The most distinctive residue of this site is a phenylalanine on a helix, an oily ring in a neighbourhood rich in acidic side chains. It belongs to a bacterial Immunity protein 35 domain-containing protein, the target here, and the binder is a nanobody. The structures and binding effects described below are computed, not observed.

The target's sequence: MEYEVAKQRVHKFINDRFDSDDELIIEDEGIIETDFGWVFPYDSKKFLESGELIYASVGNAPIIFDNRDESIHITGTAHDVDYYINQHQEYYNPQS

The starting nanobody's sequence: EVQLVESGGGLVQAGGSLRLSCVASGITDGIKRMAWYRQPPGNERDWVATILYERTFYADSVKGRFTVSRDNAKNTLYLQMNSLEPEDTATYYCWDLFYGIWGQGTLVTVSS

The predicted pose of the binder on its target:
Amino acid sequence: MEYEVAKQRVHKFINDRFDSDDELIIEDEGIIETDFGWVFPYDSKKFLESGELIYASVGNAPIIFDNRDESIHITGTAHDVDYYINQHQEYYNPQS
Amino acid sequence: EVQLVESGGGLVQAGGSLRLSCVASGITDGIKRMAWYRQPPGNERDWVATILYERTFYADSVKGRFTVSRDNAKNTLYLQMNSLEPEDTATYYCWDLFYGIWGQGTLVTVSS
Repeated sequence: MEYEVAKQRVHKFINDRFDSDDELIIEDEGIIETDFGWVFPYDSKKFLESGELIYASVGNAPIIFDNRDESIHITGTAHDVDYYINQHQEYYNPQS
Repeated sequence: EVQLVESGGGLVQAGGSLRLSCVASGITDGIKRMAWYRQPPGNERDWVATILYERTFYADSVKGRFTVSRDNAKNTLYLQMNSLEPEDTATYYCWDLFYGIWGQGTLVTVSS
């Protein structure tokens, strides 16, 4: 799947799944390319445009898109993103 | 474990300058998303500045006077404060947006 299509799917996923008073958008500067796909961090549009913490999202764990099977996975906020990438690589194994 | 330690506060006369430091221990991939806040005596904590990767943001009250920067080799966030006014008197805190943690704060007093 093309990167821009995967990004659009994740954008729709976060806005469909999470209740937010503000639009959620992907933070482009934080996107990580991996062997299996991409990791998409996100936050409210207001926060990413203003830098003011009052608009910052809570519990906005980055989203893994696995391009091997087009699956979407929510990570966590208790560890850095590399922890979740490694955990995904170790424990998620799509059937090929 | 990630910890934030602010330093560089003190007493300065109006019109003067200070540089605050926030050392972030336990971060291995560099400072990416951090902010400065301040709490004036007897008041609520106010946002001062945010750094998000290569973008910087400032409260209107400090634009043109304050500059946020970082040195990832030292895991340190800086706040350069110029043209200080008595209204800048506060305890200054750094905050890491990803880990959701605060430092202990450093007191800045600007005498009139």

Residues are numbered sequentially along each chain, not by an antibody scheme. The phenylalanine is Phe47. Around it lie Asp43 on a strand, Glu29 and Glu49 on helices, and Glu27 and Asp80 in loops. The starting nanobody has no dependable predicted placement on this surface, so its contacts cannot be read.

Round 1: Leu52Phe, Tyr53Ile, Arg55Leu and Trp95Phe

Three changes fall in CDR2 and one, Trp95Phe, in CDR3. Together they appear to impair predicted binding to the target. The starting design remains the running best. Neither version has a trustworthy modelled pose, so no contact explains the result, and no single change can be blamed.

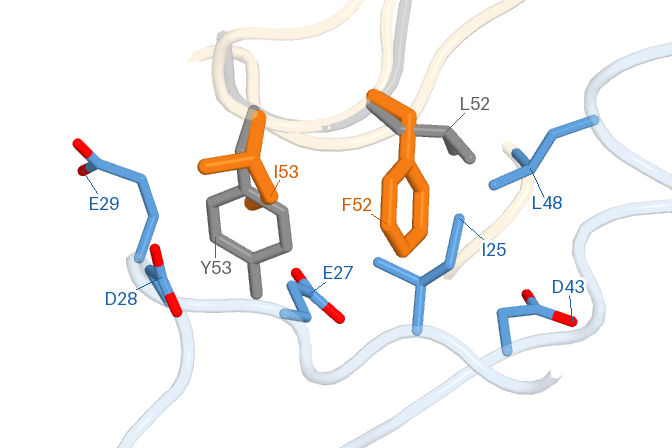
Leu52Phe and Tyr53Ile near target residues Glu27, Glu29 and Leu48, with the old side chains gray, the new ones orange and the target's residues blue; the old binder is laid onto the new pose. Throughout, dashed lines are the polar contacts of just the one model drawn; the text goes by what most predictions agree on, which may be fewer bonds.

Round 2: Arg33His

This change is in CDR1. The Arg33His mutant should, by prediction, bind the target far more avidly than the running best, and it is carried forward. The model now settles on a definite pose, in which His33 hydrogen-bonds to the target's Glu27 and rests against it. An imidazole suits a carboxylate partner, but so would the original arginine, so the contacts do not show why histidine does better.

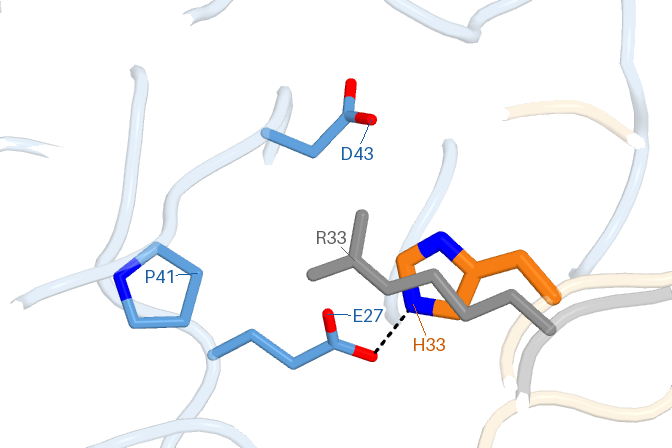
Arg33His beside target residues Glu27, Pro41 and Asp43.

Round 3: Phe57Arg and Phe98Pro

The changes sit in CDR2 and CDR3. Predicted binding to the target under this pair is severely impaired, and the running best stands. In that design Phe57 lies against the target's Glu49, Ser50 and Gly51, while Phe98 covers His79 and Asp80. With both replaced, the pose is no longer reliable. Losing two broad aromatic surfaces at once may be the reason, though the round cannot separate them.

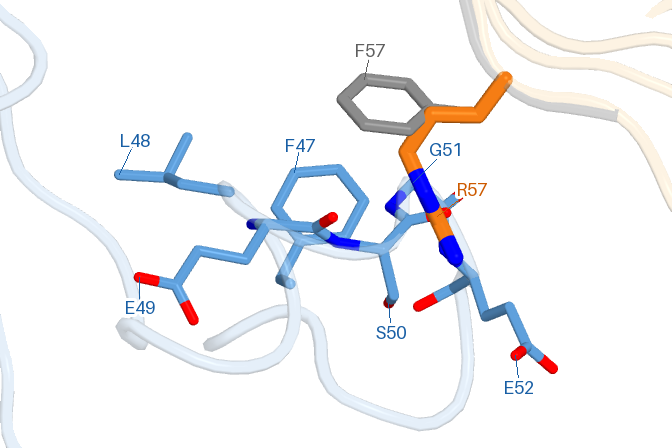
Phe57Arg near target residues Glu49, Ser50 and Gly51, with the variant laid onto the earlier design's pose.

Round 4: Leu97Arg

This CDR3 change, made alone, appears to impair predicted binding to the target greatly, and it is not kept. Leu97 rests on the target's Phe47. Arg97 keeps that contact, reaches Ala56, forms a salt bridge with Asp43, and hydrogen-bonds to Asn60 and to the backbone of Ser57. Meanwhile His33 loses its packing against Glu27. The new contacts look favourable, so they do not explain the large loss.

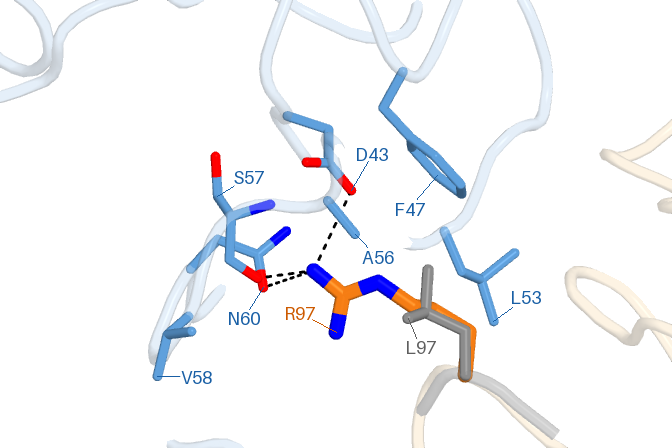
Leu97Arg among target residues Asp43, Phe47, Ala56, Ser57 and Asn60.

Round 5: Leu97Arg and Phe98Pro

Both changes are in CDR3. The double mutant should, by prediction, bind the target far less avidly than the running best, which is unchanged. The running best has Leu97 on the target's Phe47 and Phe98 on His79 and Asp80; the variant has no pose firm enough to interpret. Proline lacks the aromatic surface of phenylalanine, which may contribute, but Leu97Arg already scores poorly by itself.

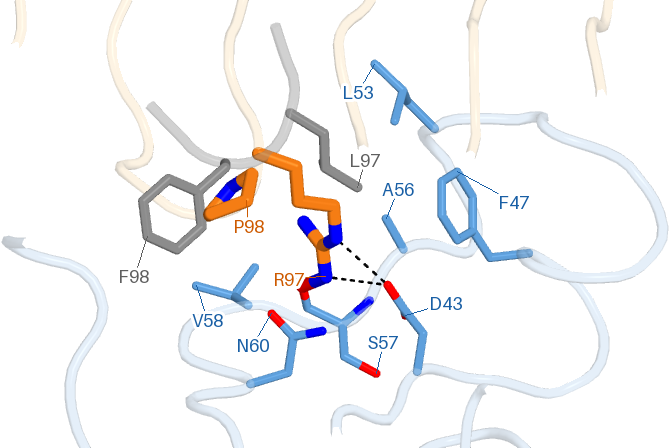
Leu97Arg and Phe98Pro near target residues Asp43, Phe47, Ala56 and Asn60.

Round 6: Arg55Thr, Phe57Arg, Leu97Arg and Phe98Pro

Two CDR2 changes join the two CDR3 changes of the previous round. Predicted binding to the target under the four is improved, and all are carried forward. The binder shifts in its modelled pose. Arg55 had paired with Glu27 and Glu29; Thr55 keeps a hydrogen bond to Glu29. Arg57 hydrogen-bonds to the backbone of Leu48 and Glu49, where Phe57 had only packed. Arg97 pairs with Asp43 and lies against Phe47, Ala56 and Asn60, while Pro98 only grazes Asn60 and Thr77. The shift may let both new arginines engage the target together, but the credit belongs to the set.

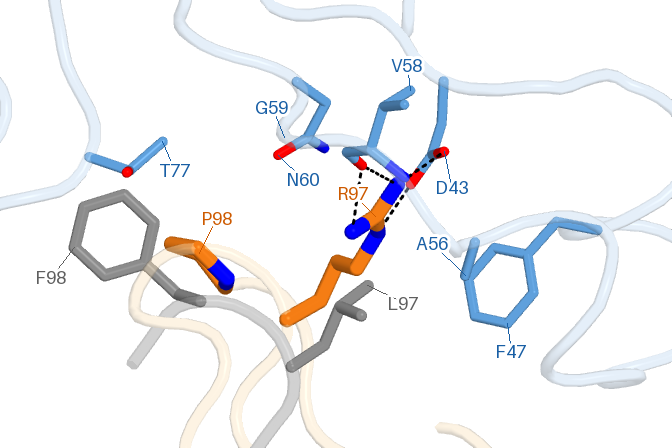
Leu97Arg and Phe98Pro near target residues Asp43, Phe47, Ala56, Asn60 and Thr77.

Round 7: Thr55Tyr

This single CDR2 change appears to impair predicted binding to the target greatly, so Thr55 stays. Thr55 hydrogen-bonds to the target's Glu29; with tyrosine, no credible pose remains. Tyrosine also carries a hydroxyl, so its bulk is the likelier problem in the current pose. Arg55, also large, was accommodated only before the binder shifted.

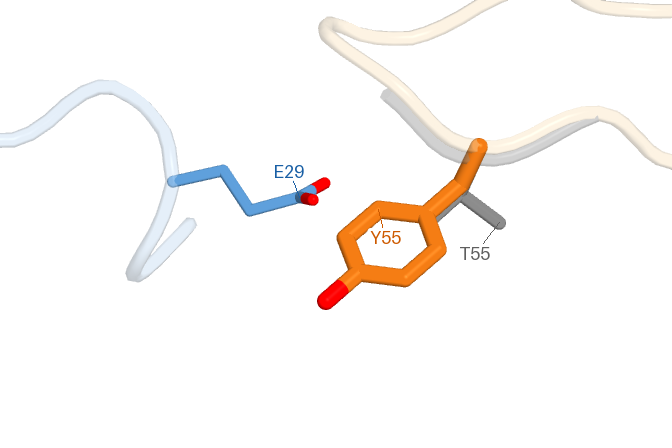
Thr55Tyr beside target residue Glu29, with the variant laid onto the earlier design's pose.

Round 8: Ile31Leu and Tyr99Gln

The changes are in CDR1 and CDR3. The double mutant should, by prediction, bind the target more avidly than the running best, and both changes are kept. Residue 31 has no steady contact in either version. Tyr99 gives up its packing on Ala78 and His79 and its hydrogen bonds to Asp80; Gln99 merely brushes Thr77 and Ala78. In exchange, Leu52 reaches Glu27, and Pro98 packs on Thr77 and bonds to it through its own backbone. The binder's Asp29 is also no longer held unfavourably close to the target's Asp80, and easing that like-charge repulsion may help.

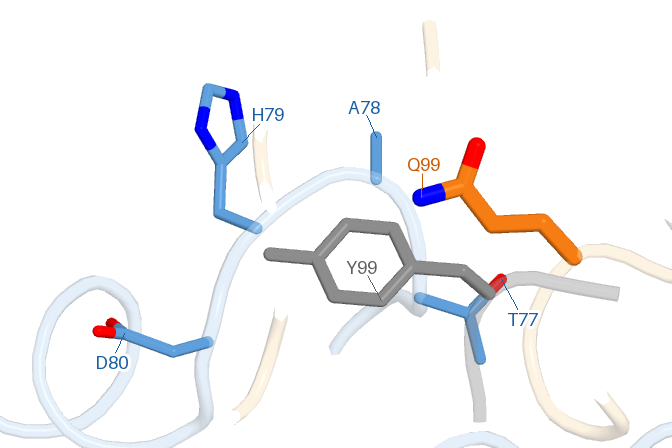
Tyr99Gln near target residues Thr77, Ala78, His79 and Asp80.

Round 9: Arg57Tyr, Arg97Lys, Pro98Gly and Gln99Arg

One CDR2 change accompanies three in CDR3. Predicted binding to the target under the four is severely impaired, and none is kept. The running best uses Arg57 on Leu48 and Glu49, Arg97 on Asp43 and Phe47, and Pro98 on Thr77. The variant offers no dependable pose. Tyrosine cannot supply the positive charge of Arg57 beside Glu49, one possible factor among four changes.

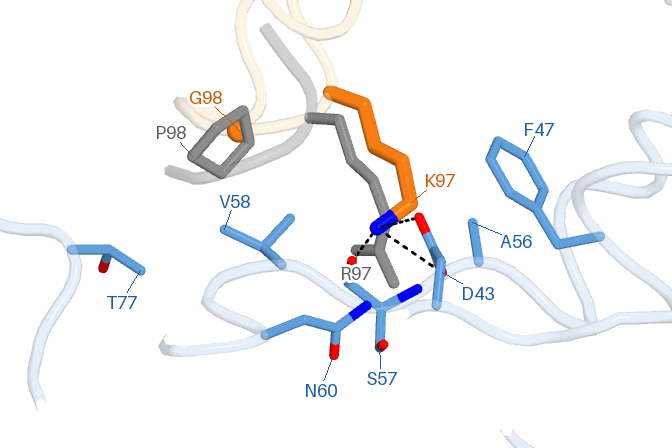
Arg97Lys and Pro98Gly near target residues Asp43, Phe47, Ala56, Val58 and Thr77.

Round 10: Glu54Ile and Gln99Val

These changes, in CDR2 and CDR3, together appear to impair predicted binding to the target greatly, and the running best is retained. Glu54 bonds to the target's Glu29 through its own backbone, and Gln99 makes only slight contact with Thr77 and Ala78. Both are lost along with a clear pose. Isoleucine also has a backbone able to hydrogen-bond, so the contacts leave the result unexplained.

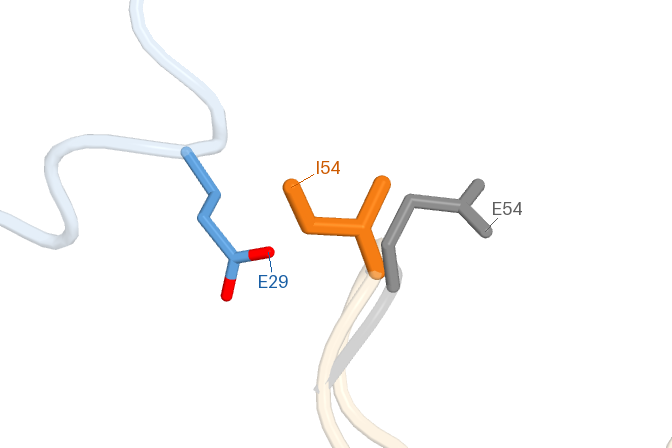
Glu54Ile beside target residue Glu29, with the variant laid onto the earlier design's pose.

Round 11: His33Asn, Tyr53Thr, Arg57Asp and Pro98Glu

The changes span all three CDRs. The quadruple mutant should, by prediction, bind the target far less avidly than the running best, and it is set aside. Tyr53 had lain against Glu27, Glu29 and Gly30, Arg57 had held Leu48 and Glu49, and Pro98 had met Thr77; His33 made only light contact. None of this survives in a reliable pose. Asp57 would place a negative charge near Glu49, a plausible but unisolated cause.

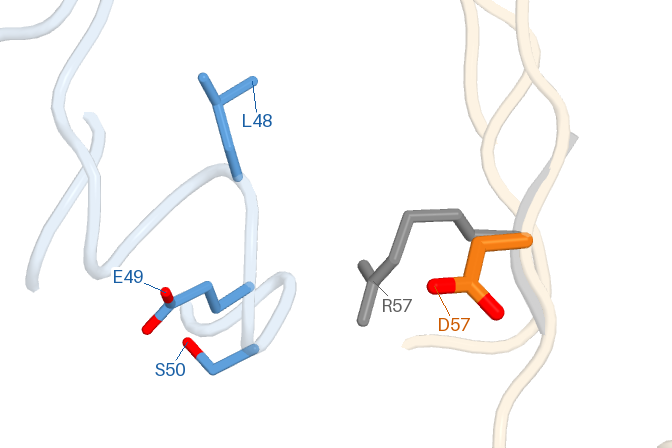
Arg57Asp near target residues Leu48, Glu49 and Ser50, with the variant laid onto the earlier design's pose.

Round 12: Asp29Ser and Arg97Lys

One change is in CDR1, the other in CDR3. Predicted binding to the target under the pair is severely impaired, and neither is kept. Ser29 touches Asp80 more lightly than Asp29 did. Lys97 keeps the salt bridge with Asp43 and the contact with Phe47, but loses its packing on Ala56 and Asn60 and exchanges hydrogen bonds to the backbone of Ala56 and Val58 for one to Ser57. Lysine's smaller hydrogen-bonding group may account for part of the loss.

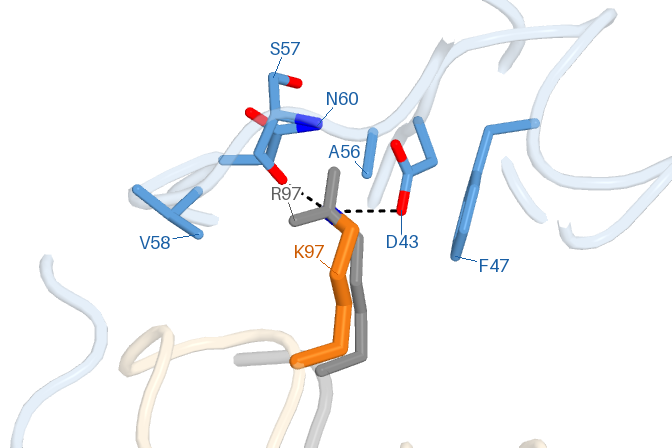
Arg97Lys among target residues Asp43, Phe47, Ala56, Ser57, Val58 and Asn60.

Round 13: Asp29Asn

This change stands alone in CDR1. It appears to improve predicted binding to the target, and Asn29 joins the running best. Asp29 packs against the target's Asp80, whereas Asn29 has only a faint contact there. Less contact with a better prediction suggests that removing a negative charge facing another matters more than the packing.

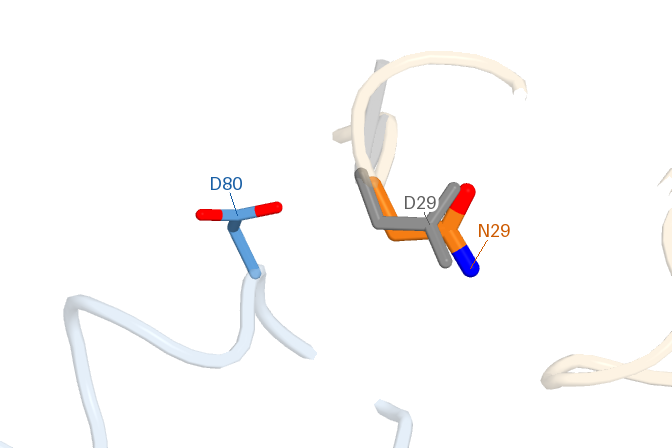
Asp29Asn beside target residue Asp80.

Round 14: Leu52Phe, Arg57Phe, Arg97Asn and Pro98Phe

Two changes are in CDR2 and two in CDR3. The quadruple mutant should, by prediction, bind the target far less avidly than the running best, which stays in place. The pose shifts. Phe52 spreads over Glu27, Pro41, Tyr42, Asp43 and Leu48, but Phe57 only packs on Leu48, without Arg57's hydrogen bonds. Asn97 still meets Phe47 and Asn60, yet, being uncharged, cannot form the salt bridge with Asp43. That loss may outweigh the added aromatic contact.

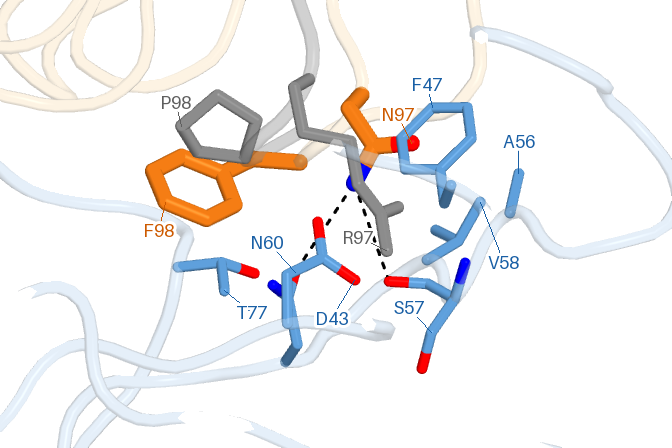
Arg97Asn and Pro98Phe near target residues Asp43, Phe47, Asn60 and Thr77.

Round 15: Thr28Leu, Leu52Tyr, Tyr53Ala and Arg97Ser

The changes fall in CDR1, CDR2 and CDR3. Predicted binding to the target under the four is severely impaired, and none is carried forward. Thr28 made only glancing contact with Asp80, but Leu52 had packed on Glu27, Tyr53 on Glu27, Glu29 and Gly30, and Arg97 had paired with Asp43. No firm pose remains. Serine has no charge to offer Asp43, which may be one cause among several.

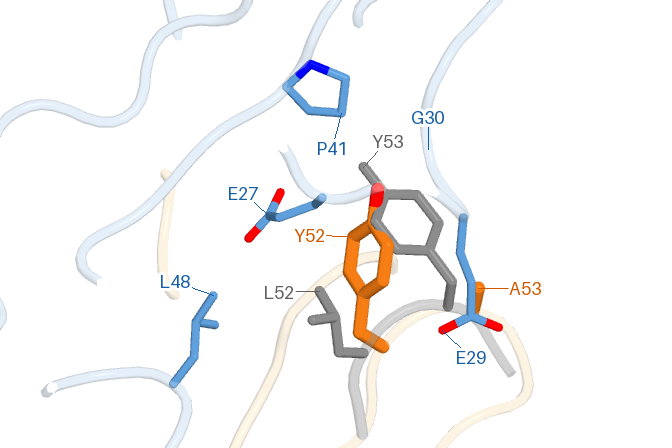
Leu52Tyr and Tyr53Ala near target residues Glu27, Glu29, Gly30 and Leu48, with the variant laid onto the earlier design's pose.

Round 16: Arg57Lys

This single CDR2 change appears to impair predicted binding to the target, and Arg57 is retained. Arg57 hydrogen-bonds to the backbone of Leu48 and Glu49 and packs on Glu49; Lys57 keeps only the bond to Leu48. Both side chains are positive, so the difference probably lies in arginine's larger hydrogen-bonding group.

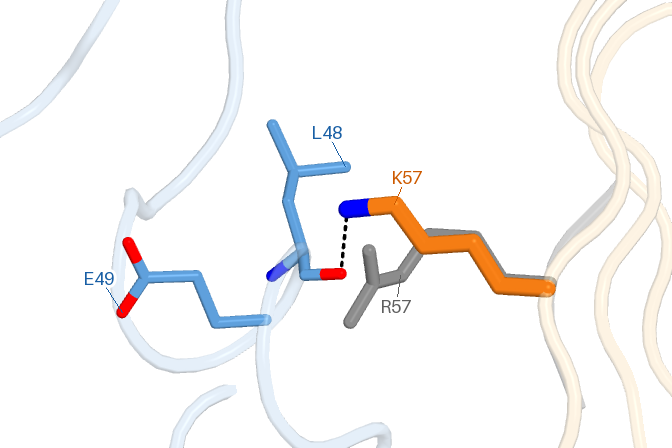
Arg57Lys beside target residues Leu48 and Glu49.

The overall best and what the site wants

The best design overall is the one reached with Asp29Asn. It differs from the start by Asp29Asn, Ile31Leu, Arg33His, Arg55Thr, Phe57Arg, Leu97Arg, Phe98Pro and Tyr99Gln, and is predicted to bind far better than the start.

The best design's sequence: EVQLVESGGGLVQAGGSLRLSCVASGITNGLKHMAWYRQPPGNERDWVATILYETTRYADSVKGRFTVSRDNAKNTLYLQMNSLEPEDTATYYCWDRPQGIWGQGTLVTVSS

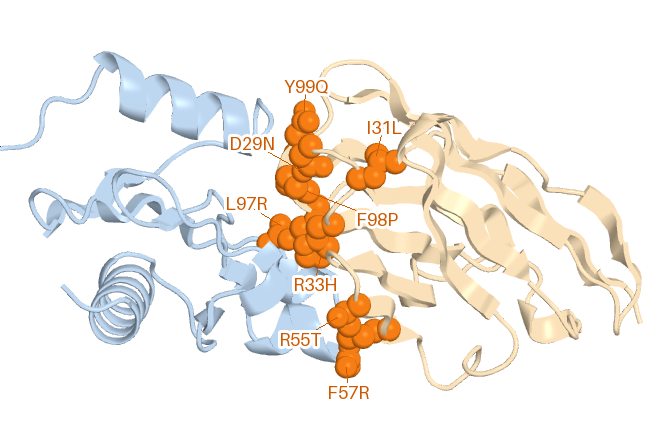
The whole complex, with the target pale blue, the binder pale orange and the side chains that differ from the start shown as orange spheres.

The predictions favor arginine at two binder positions. At 57 it grips the helix at Leu48 and Glu49, and the lysine change, tested alone, is worse. At 97 it joins Asp43 to Phe47 and the Ala56 to Asn60 stretch. Lysine, asparagine and serine there all accompany large losses, though always alongside other changes, and arginine itself fails in the earlier pose without its CDR2 partners.

Near Glu29, position 55 favors threonine over bulky tyrosine in the final pose. Tyr53 lies along Glu27, Glu29 and Gly30, and Trp95 covers Phe47, Leu53 and Ala56; keeping these aromatic rings seems prudent, although no round tests either alone. Pro98 meets Thr77, and its replacements fail only in company.

Facing Asp80, position 29 favors neutral asparagine over aspartate. More broadly, the predictions advise against adding negative charge beside the target's acids, and against judging a change by its contacts alone: the same arginine at 97 accompanies both a large loss and a gain, depending on its partners.